The target is a thermostable hemolysin from Gammaproteobacteria. Its binding site is a largely helical, leucine-rich surface bordered by loops and a few basic side chains, and the binder is a 73-residue minibinder.

Target sequence: MSEPLLLAPPATAMPLLCSLGNMTSKLTLLARQADGRAEAETLIAREFQRKHQAEIRYFLPQLLSLRCAGTLTAAVGLQAAAQGPLFLEQYLPQPIEQLLSEQSGQEVKRGQILEIGNLVSARAGSSLLLMVALSELIAASRFRWVTFTATDEVQSLLSKLHYQPMLLAAANADKLQHPQVWGAYYQKHPQVMAGMALPAIASARRLPRYQLLQQLLAPQLTELQPQLARLTEAGHG

Starting binder sequence: MTKEEKAARYLRLLPEFFESLQRNYPGEEEVRDIAFVFVVQAFAGEPEELLKDLAPEPEKIGREMLKLINEEN

In silico complex, binder last:
């Protein structure tokens, strides 16, 4: 990244990208009772039904949604581990913070862990753009570990940002009470994975595609950062 | 061409792309929407459905940019 300056966007391109993102897109963080929450849940349910023949009726407590050119095009769910048991802990032999502490060799506190789930996209490119947005929100927060269940498709998306999460466990359908509501989802080889947020994001920030997509979102990310930070505060959701 | 050289090249084309849209489409909102969707899809997805419906001038520039981006994939 030292030279050449040709890796940095030209001076005219960066203000243009920022203006375009601000005028054409909308990122919204949606608690369960927020205006617009039902539309995001509908998108998630529709895409899971379309892709996996799943009938998803439960969604994570917070949803981050992306609207592009007037259309809701992507959404992802978030849950702070401090708020309660994570959905993906059903697949694990022990609580997530204990497992991560053992594998990393350092104490991992439950308040440092964020589960990501329900990632869907209805338009090409929107899931990667949303991933960059989420990465920047996490970087500004107190979360230090991110955990999720990833199919091969989600892992392919992560590889575009050079994210290399570690494998924790297979997401075996037999660990669920009602696996049939997930349709063909488990045929996609979902795996429970986790990664240290800050080193991964620092590496991704060196990628030109990350930098350009970040510029599209920059004004909105500043507005949303305090809202994500509140998820780590004691006694609430 | 290296990834870095390709990135520099398509970034030089981005202002030209936006100017070509302004010349070919009368609405400021439409120009912004087209440019935004192209940038998102070019860097992260597949912009072909967008490109095939563009006026010839921005289509040509957008396809040049896309070739540079996609040669990294």

All structures and binding outcomes here are computer predictions, not measurements. Each trial makes substitutions in the parent, meaning the best design so far, and is compared with it.

Trial 1 changes Glu72 to Val in binder helix 4, where the glutamate has no lasting contact with the target. The substitution likely favors complex formation and is carried forward. Val72 rests against target Pro208, and neighboring binder Asn73 gains contact with target Arg209, although binder Leu11 leaves target Pro10. A small nonpolar side chain probably suits the proline ring better than a carboxylate does.

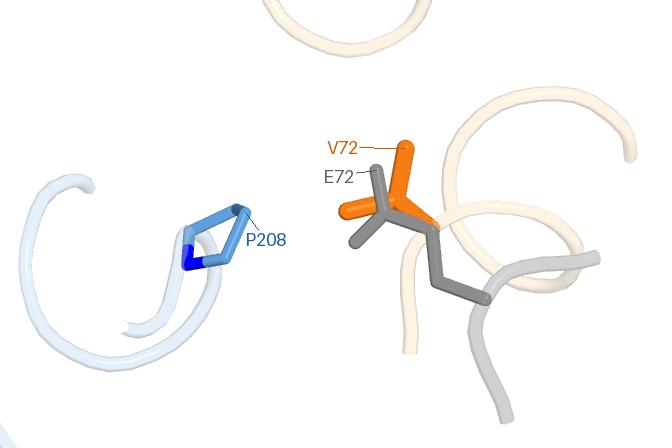
Glu72 to Val beside target Pro208, with the old side chain in gray, the new one in orange and the target in blue. In every panel, a dashed line is a polar contact in that particular model; a bond that most other predictions lack is treated as absent in the text.

Trial 2 changes Asn73 to Gly at the binder's C-terminus, where the asparagine lies against target Arg209. The variant is predicted to perform worse than the parent. Glycine only grazes Arg209, which suggests that a side chain here supplies useful contact.

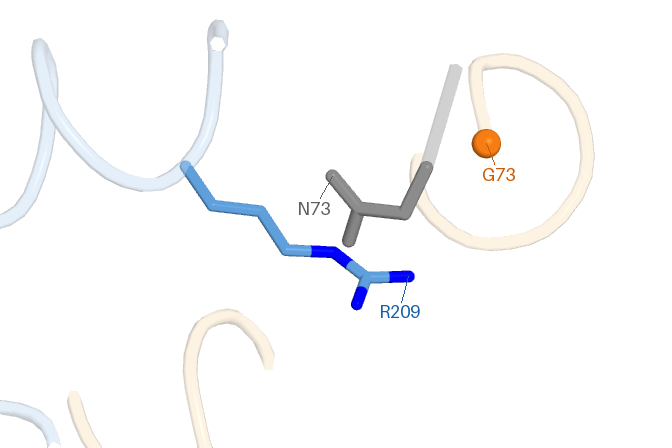
Asn73 to Gly beside target Arg209.

Trial 3 changes Phe36 to Tyr in binder helix 2. The phenylalanine sits among target Leu20, Gly21, Thr24, Ser25, Cys68, Leu129 and Leu216. In predicted binding, the advantage goes to the parent. Tyrosine keeps these neighbors except Leu129, and binder Asp33 loses target Ala69. The added hydroxyl may be hard to accommodate in this pocket.

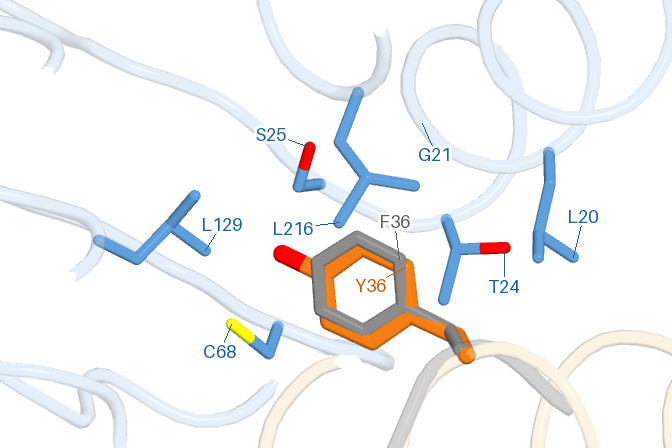
Phe36 to Tyr among target Leu20, Thr24, Cys68, Leu129 and Leu216.

Trial 4 changes Arg32 to Asp in helix 2, where the arginine lies along target Leu20 and Met23. The substitution likely disfavors complex formation strongly, and the variant cannot be placed reliably on the target. Arginine's long aliphatic stem probably covers these nonpolar residues in a way that short, charged aspartate cannot.

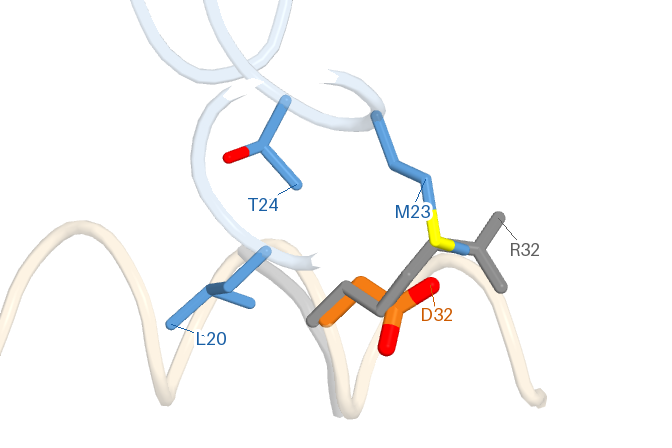
Arg32 to Asp near target Leu20, Met23 and Thr24.

Trial 5 combines Phe43 to Arg with Ala44 to Ser, both in helix 2. Phe43 touches target Arg209, Leu212 and Leu213, while the Ala44 backbone hydrogen-bonds to target Lys160. The variant is expected to perform far worse than the parent, and no dependable binding arrangement emerges. A positive charge near Arg209 and Lys160 could be responsible, as could added polarity at position 44, but the effects cannot be separated.

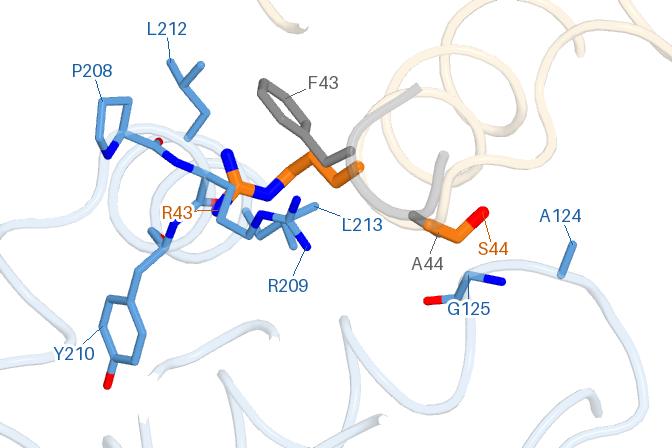
Phe43 to Arg and Ala44 to Ser, overlaid on the parent's pose near target Gly125, Arg209, Leu212 and Leu213.

Trial 6 changes Phe36 to Glu, removing the ring that sits between target Leu20, Leu129 and Leu216. Predicted binding favors the parent by a wide margin. The variant's position on the target is uncertain, plausibly because it both loses aromatic packing and brings a charge into a mostly nonpolar pocket.

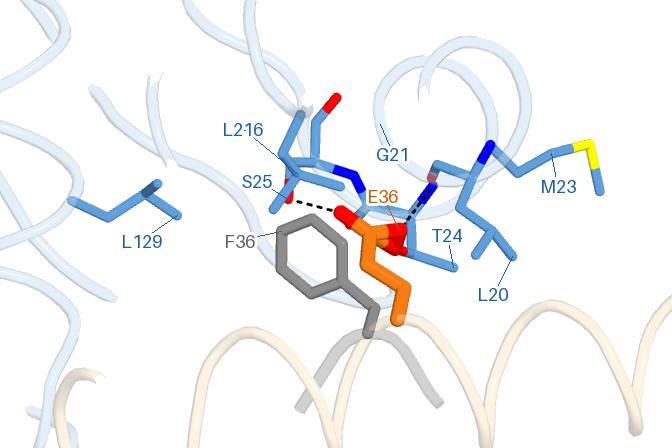
Phe36 to Glu among target Leu20, Thr24, Leu129 and Leu216.

Trial 7 changes Phe43 to Ala, trimming the side chain that meets target Arg209, Leu212 and Leu213. This likely favors complex formation strongly, and the variant becomes the parent. Ala43 still touches Arg209 and Leu213, and its backbone hydrogen-bonds to Arg209. Binder Val40 now reaches target Leu213, binder Gln41 hydrogen-bonds to the backbone of target Ala124, and binder Glu46 forms a salt bridge with target Lys160. Binder positions 11 and 43 both lose target Leu212. Removing the ring seems to let helix 2 settle more closely into the site.

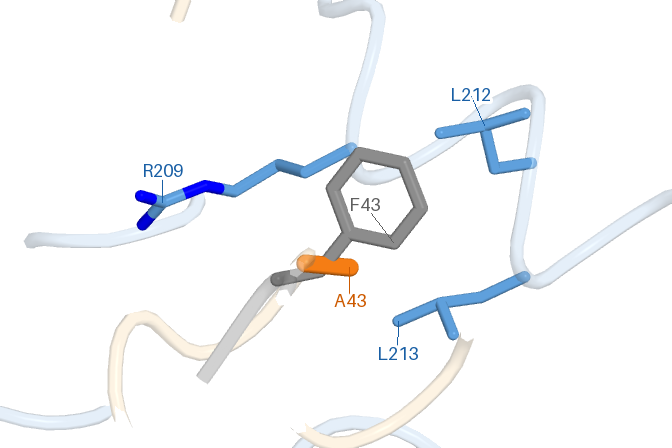
Phe43 to Ala beside target Arg209, Leu212 and Leu213.

Trial 8 changes Val72 to Ile at the contact with target Pro208. The variant is predicted to perform on par with the parent, so valine stays. Isoleucine meets the same proline, and its extra carbon apparently adds little.

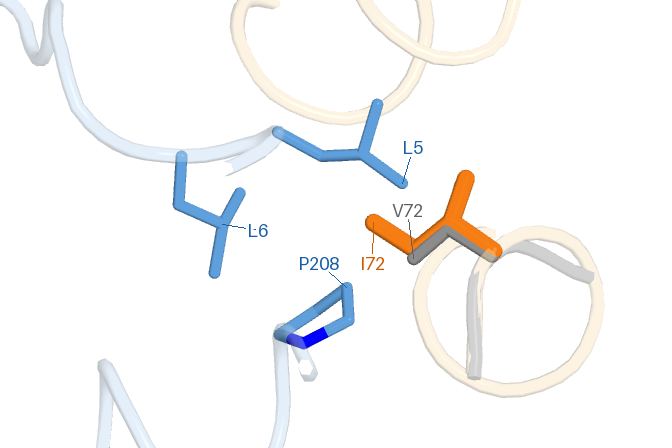
Val72 to Ile near target Leu5, Leu6 and Pro208.

Trial 9 changes Glu46 to Trp in the binder loop after helix 2. The glutamate touches target Ala124 and pairs with target Lys160. In computed binding, the parent holds a large advantage, and the variant has no well-defined placement. The bulky indole may not fit this edge of the interface; the result does not establish that the salt bridge is needed.

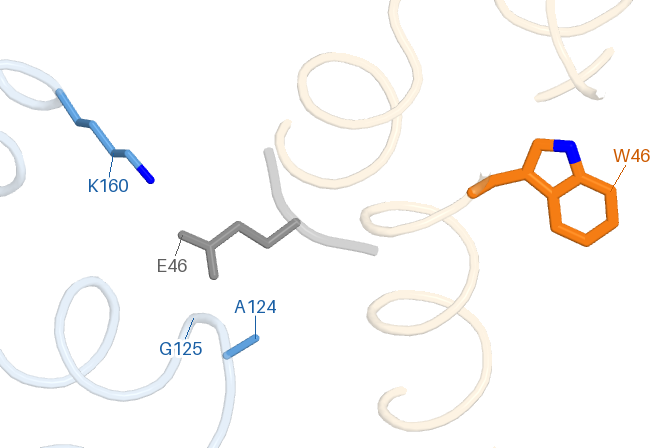
Glu46 to Trp, overlaid on the parent's pose near target Ala124, Gly125 and Lys160.

Trial 10 changes Val39 to Trp in helix 2, where valine contacts target Leu17 and Leu216. The substitution likely disfavors complex formation. Tryptophan keeps both leucines, reaches target Leu212 and hydrogen-bonds to its backbone. Binder Ala43 also gains Leu212, but binder Leu11 loses target Ala13 and Met14. The large ring may win local contacts at the expense of helix 1's fit.

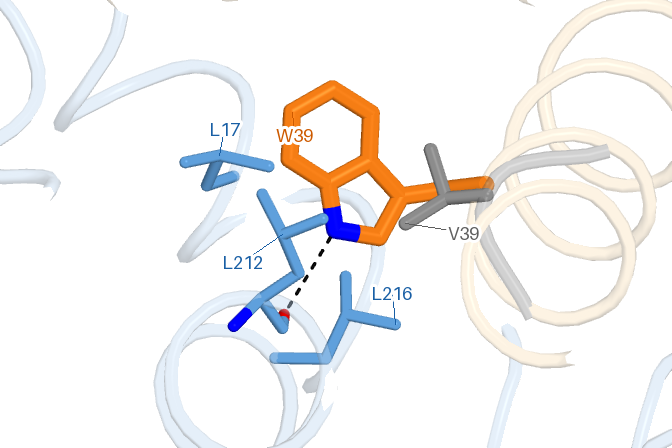
Val39 to Trp among target Leu17, Leu212 and Leu216.

Trial 11 changes Pro15 to Tyr in binder helix 1, where proline only brushes target Thr12 and Leu16. As modelled, the variant performs worse than the parent. Tyrosine leans on Leu16, while binder Leu11 loses target Met14. The ring may shift helix 1, though these contacts do not clearly explain the decline.

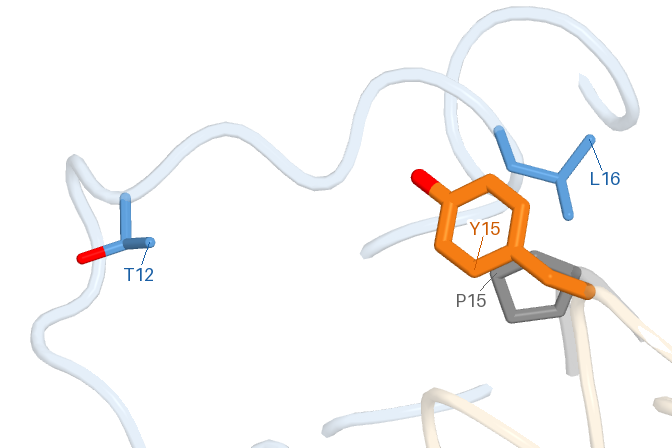
Pro15 to Tyr beside target Thr12 and Leu16.

Trial 12 changes Ala44 to Ile. In this parent the alanine touches target Leu128, and its backbone hydrogen-bonds to target Lys160. The predicted advantage lies heavily with the parent, and the variant yields no trustworthy complex. There is probably too little room for a branched side chain where the binder backbone comes so close.

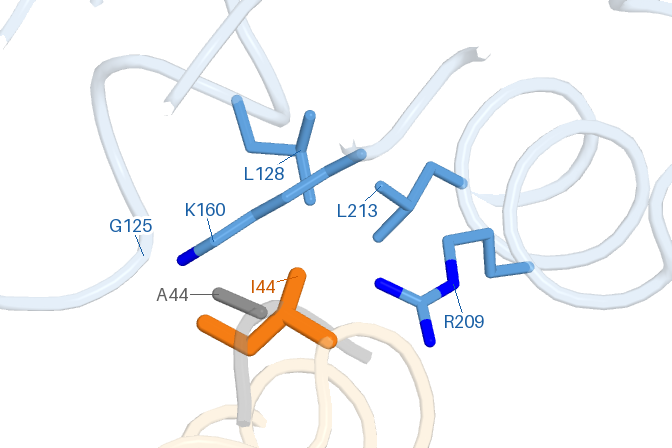
Ala44 to Ile near target Gly125, Leu128 and Lys160.

Trial 13 combines Tyr10 to Asn, in helix 1, with Ala44 to Leu. Tyr10 contacts target Leu212, and Ala44 meets target Leu128 and Lys160. Together the substitutions likely disfavor complex formation strongly. The binder adopts a different pose, with Asn10 against target Met23 and Leu44 lacking a stable partner. Crowding at position 44 would agree with the isoleucine result, but losing the ring at position 10 may also contribute.

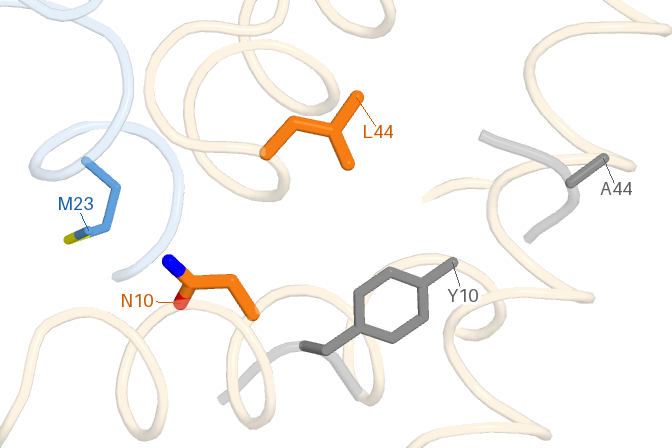
Tyr10 to Asn and Ala44 to Leu, with the parent overlaid on the variant's pose and target Met23 drawn.

Trial 14 changes Glu46 to Asp, shortening the side chain that reaches target Ala124 and Lys160. Predicted binding is a tie, and glutamate stays. Aspartate makes no persistent target contact, and binder Val40 loses target Leu213. The salt bridge therefore looks dispensable, leaving bulk or lost polarity as the likelier problem with tryptophan.

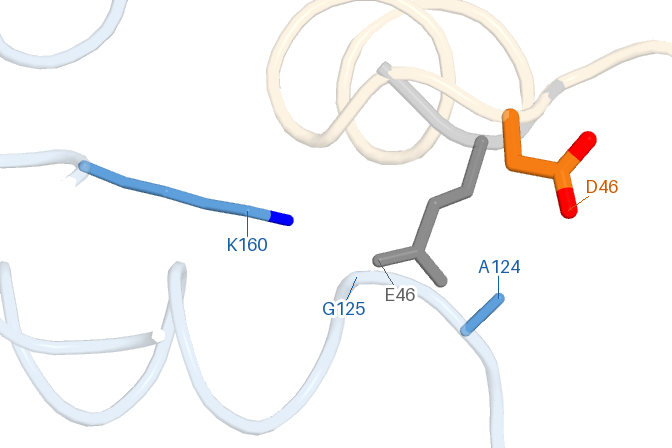
Glu46 to Asp near target Ala124, Gly125 and Lys160.

Trial 15 changes Tyr10 to Phe, removing the hydroxyl from the ring against target Leu212. This likely leaves complex formation about the same, and tyrosine is retained. Phenylalanine keeps Leu212, so the hydroxyl seems unimportant. Binder Pro15 gains target Thr12, while binder Leu11 and Ala44 lose target Met14 and Leu128, respectively.

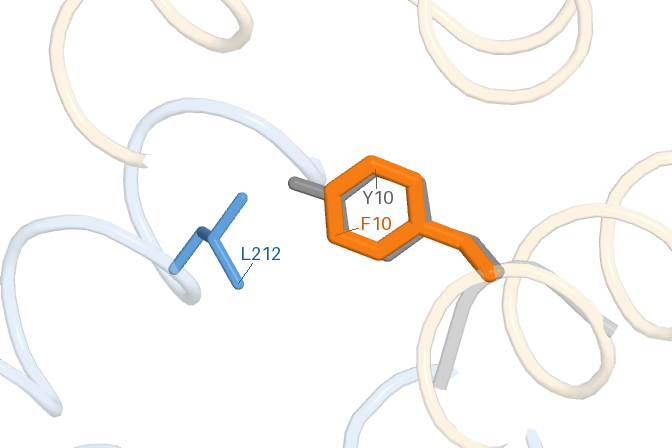
Tyr10 to Phe beside target Leu212.

Trial 16 combines Ala7 to Phe in helix 1 with Leu66 to Val in helix 4. Ala7 touches target Leu5, whereas Leu66 has no regular target partner. The pair likely favors complex formation, and both are kept. Phe7 lies against target Pro208 and Leu212, while Val66 stays out of the interface. Added nonpolar coverage by the ring is a plausible cause, but neither substitution is tested alone.

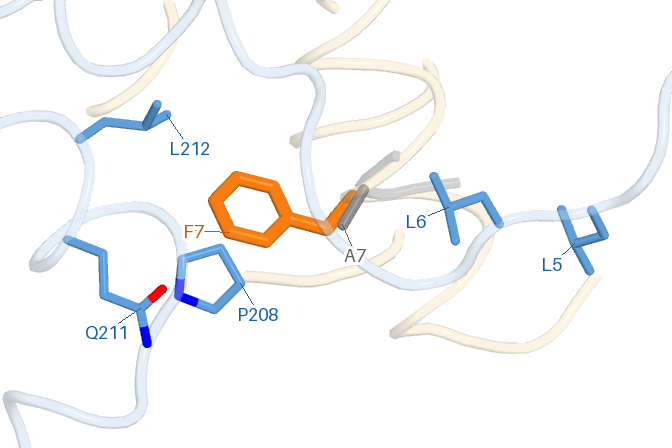
Ala7 to Phe near target Leu5, Pro208 and Leu212.

The best design overall carries Ala7 to Phe, Phe43 to Ala, Leu66 to Val and Glu72 to Val. It ranks far above the starting binder in predicted binding, and its interface is modelled with confidence.

Final binder sequence: MTKEEKFARYLRLLPEFFESLQRNYPGEEEVRDIAFVFVVQAAAGEPEELLKDLAPEPEKIGREMVKLINEVN

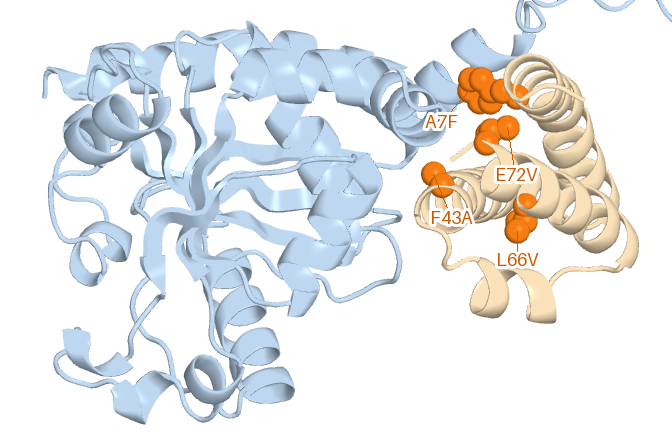
The final complex, with the target in pale blue, the binder in pale orange and side chains that differ from the start as orange spheres.

Against this target, the predictions favor a closely seated binder helix 2. It carries the interface with phenylalanine at 36, a long side chain such as arginine at 32, compact valines at 39 and 40, and small alanines at 43 and 44. Around that core, they favor covering target Pro208 and Leu212, with valine or isoleucine at binder position 72, an aromatic ring at 10 and possibly another at 7. Asparagine is preferred to glycine at 73, and either acidic residue serves at 46. The changes to avoid are a hydroxyl or negative charge at 36, a short acid at 32, and added bulk at 15, 39, 43, 44 or 46.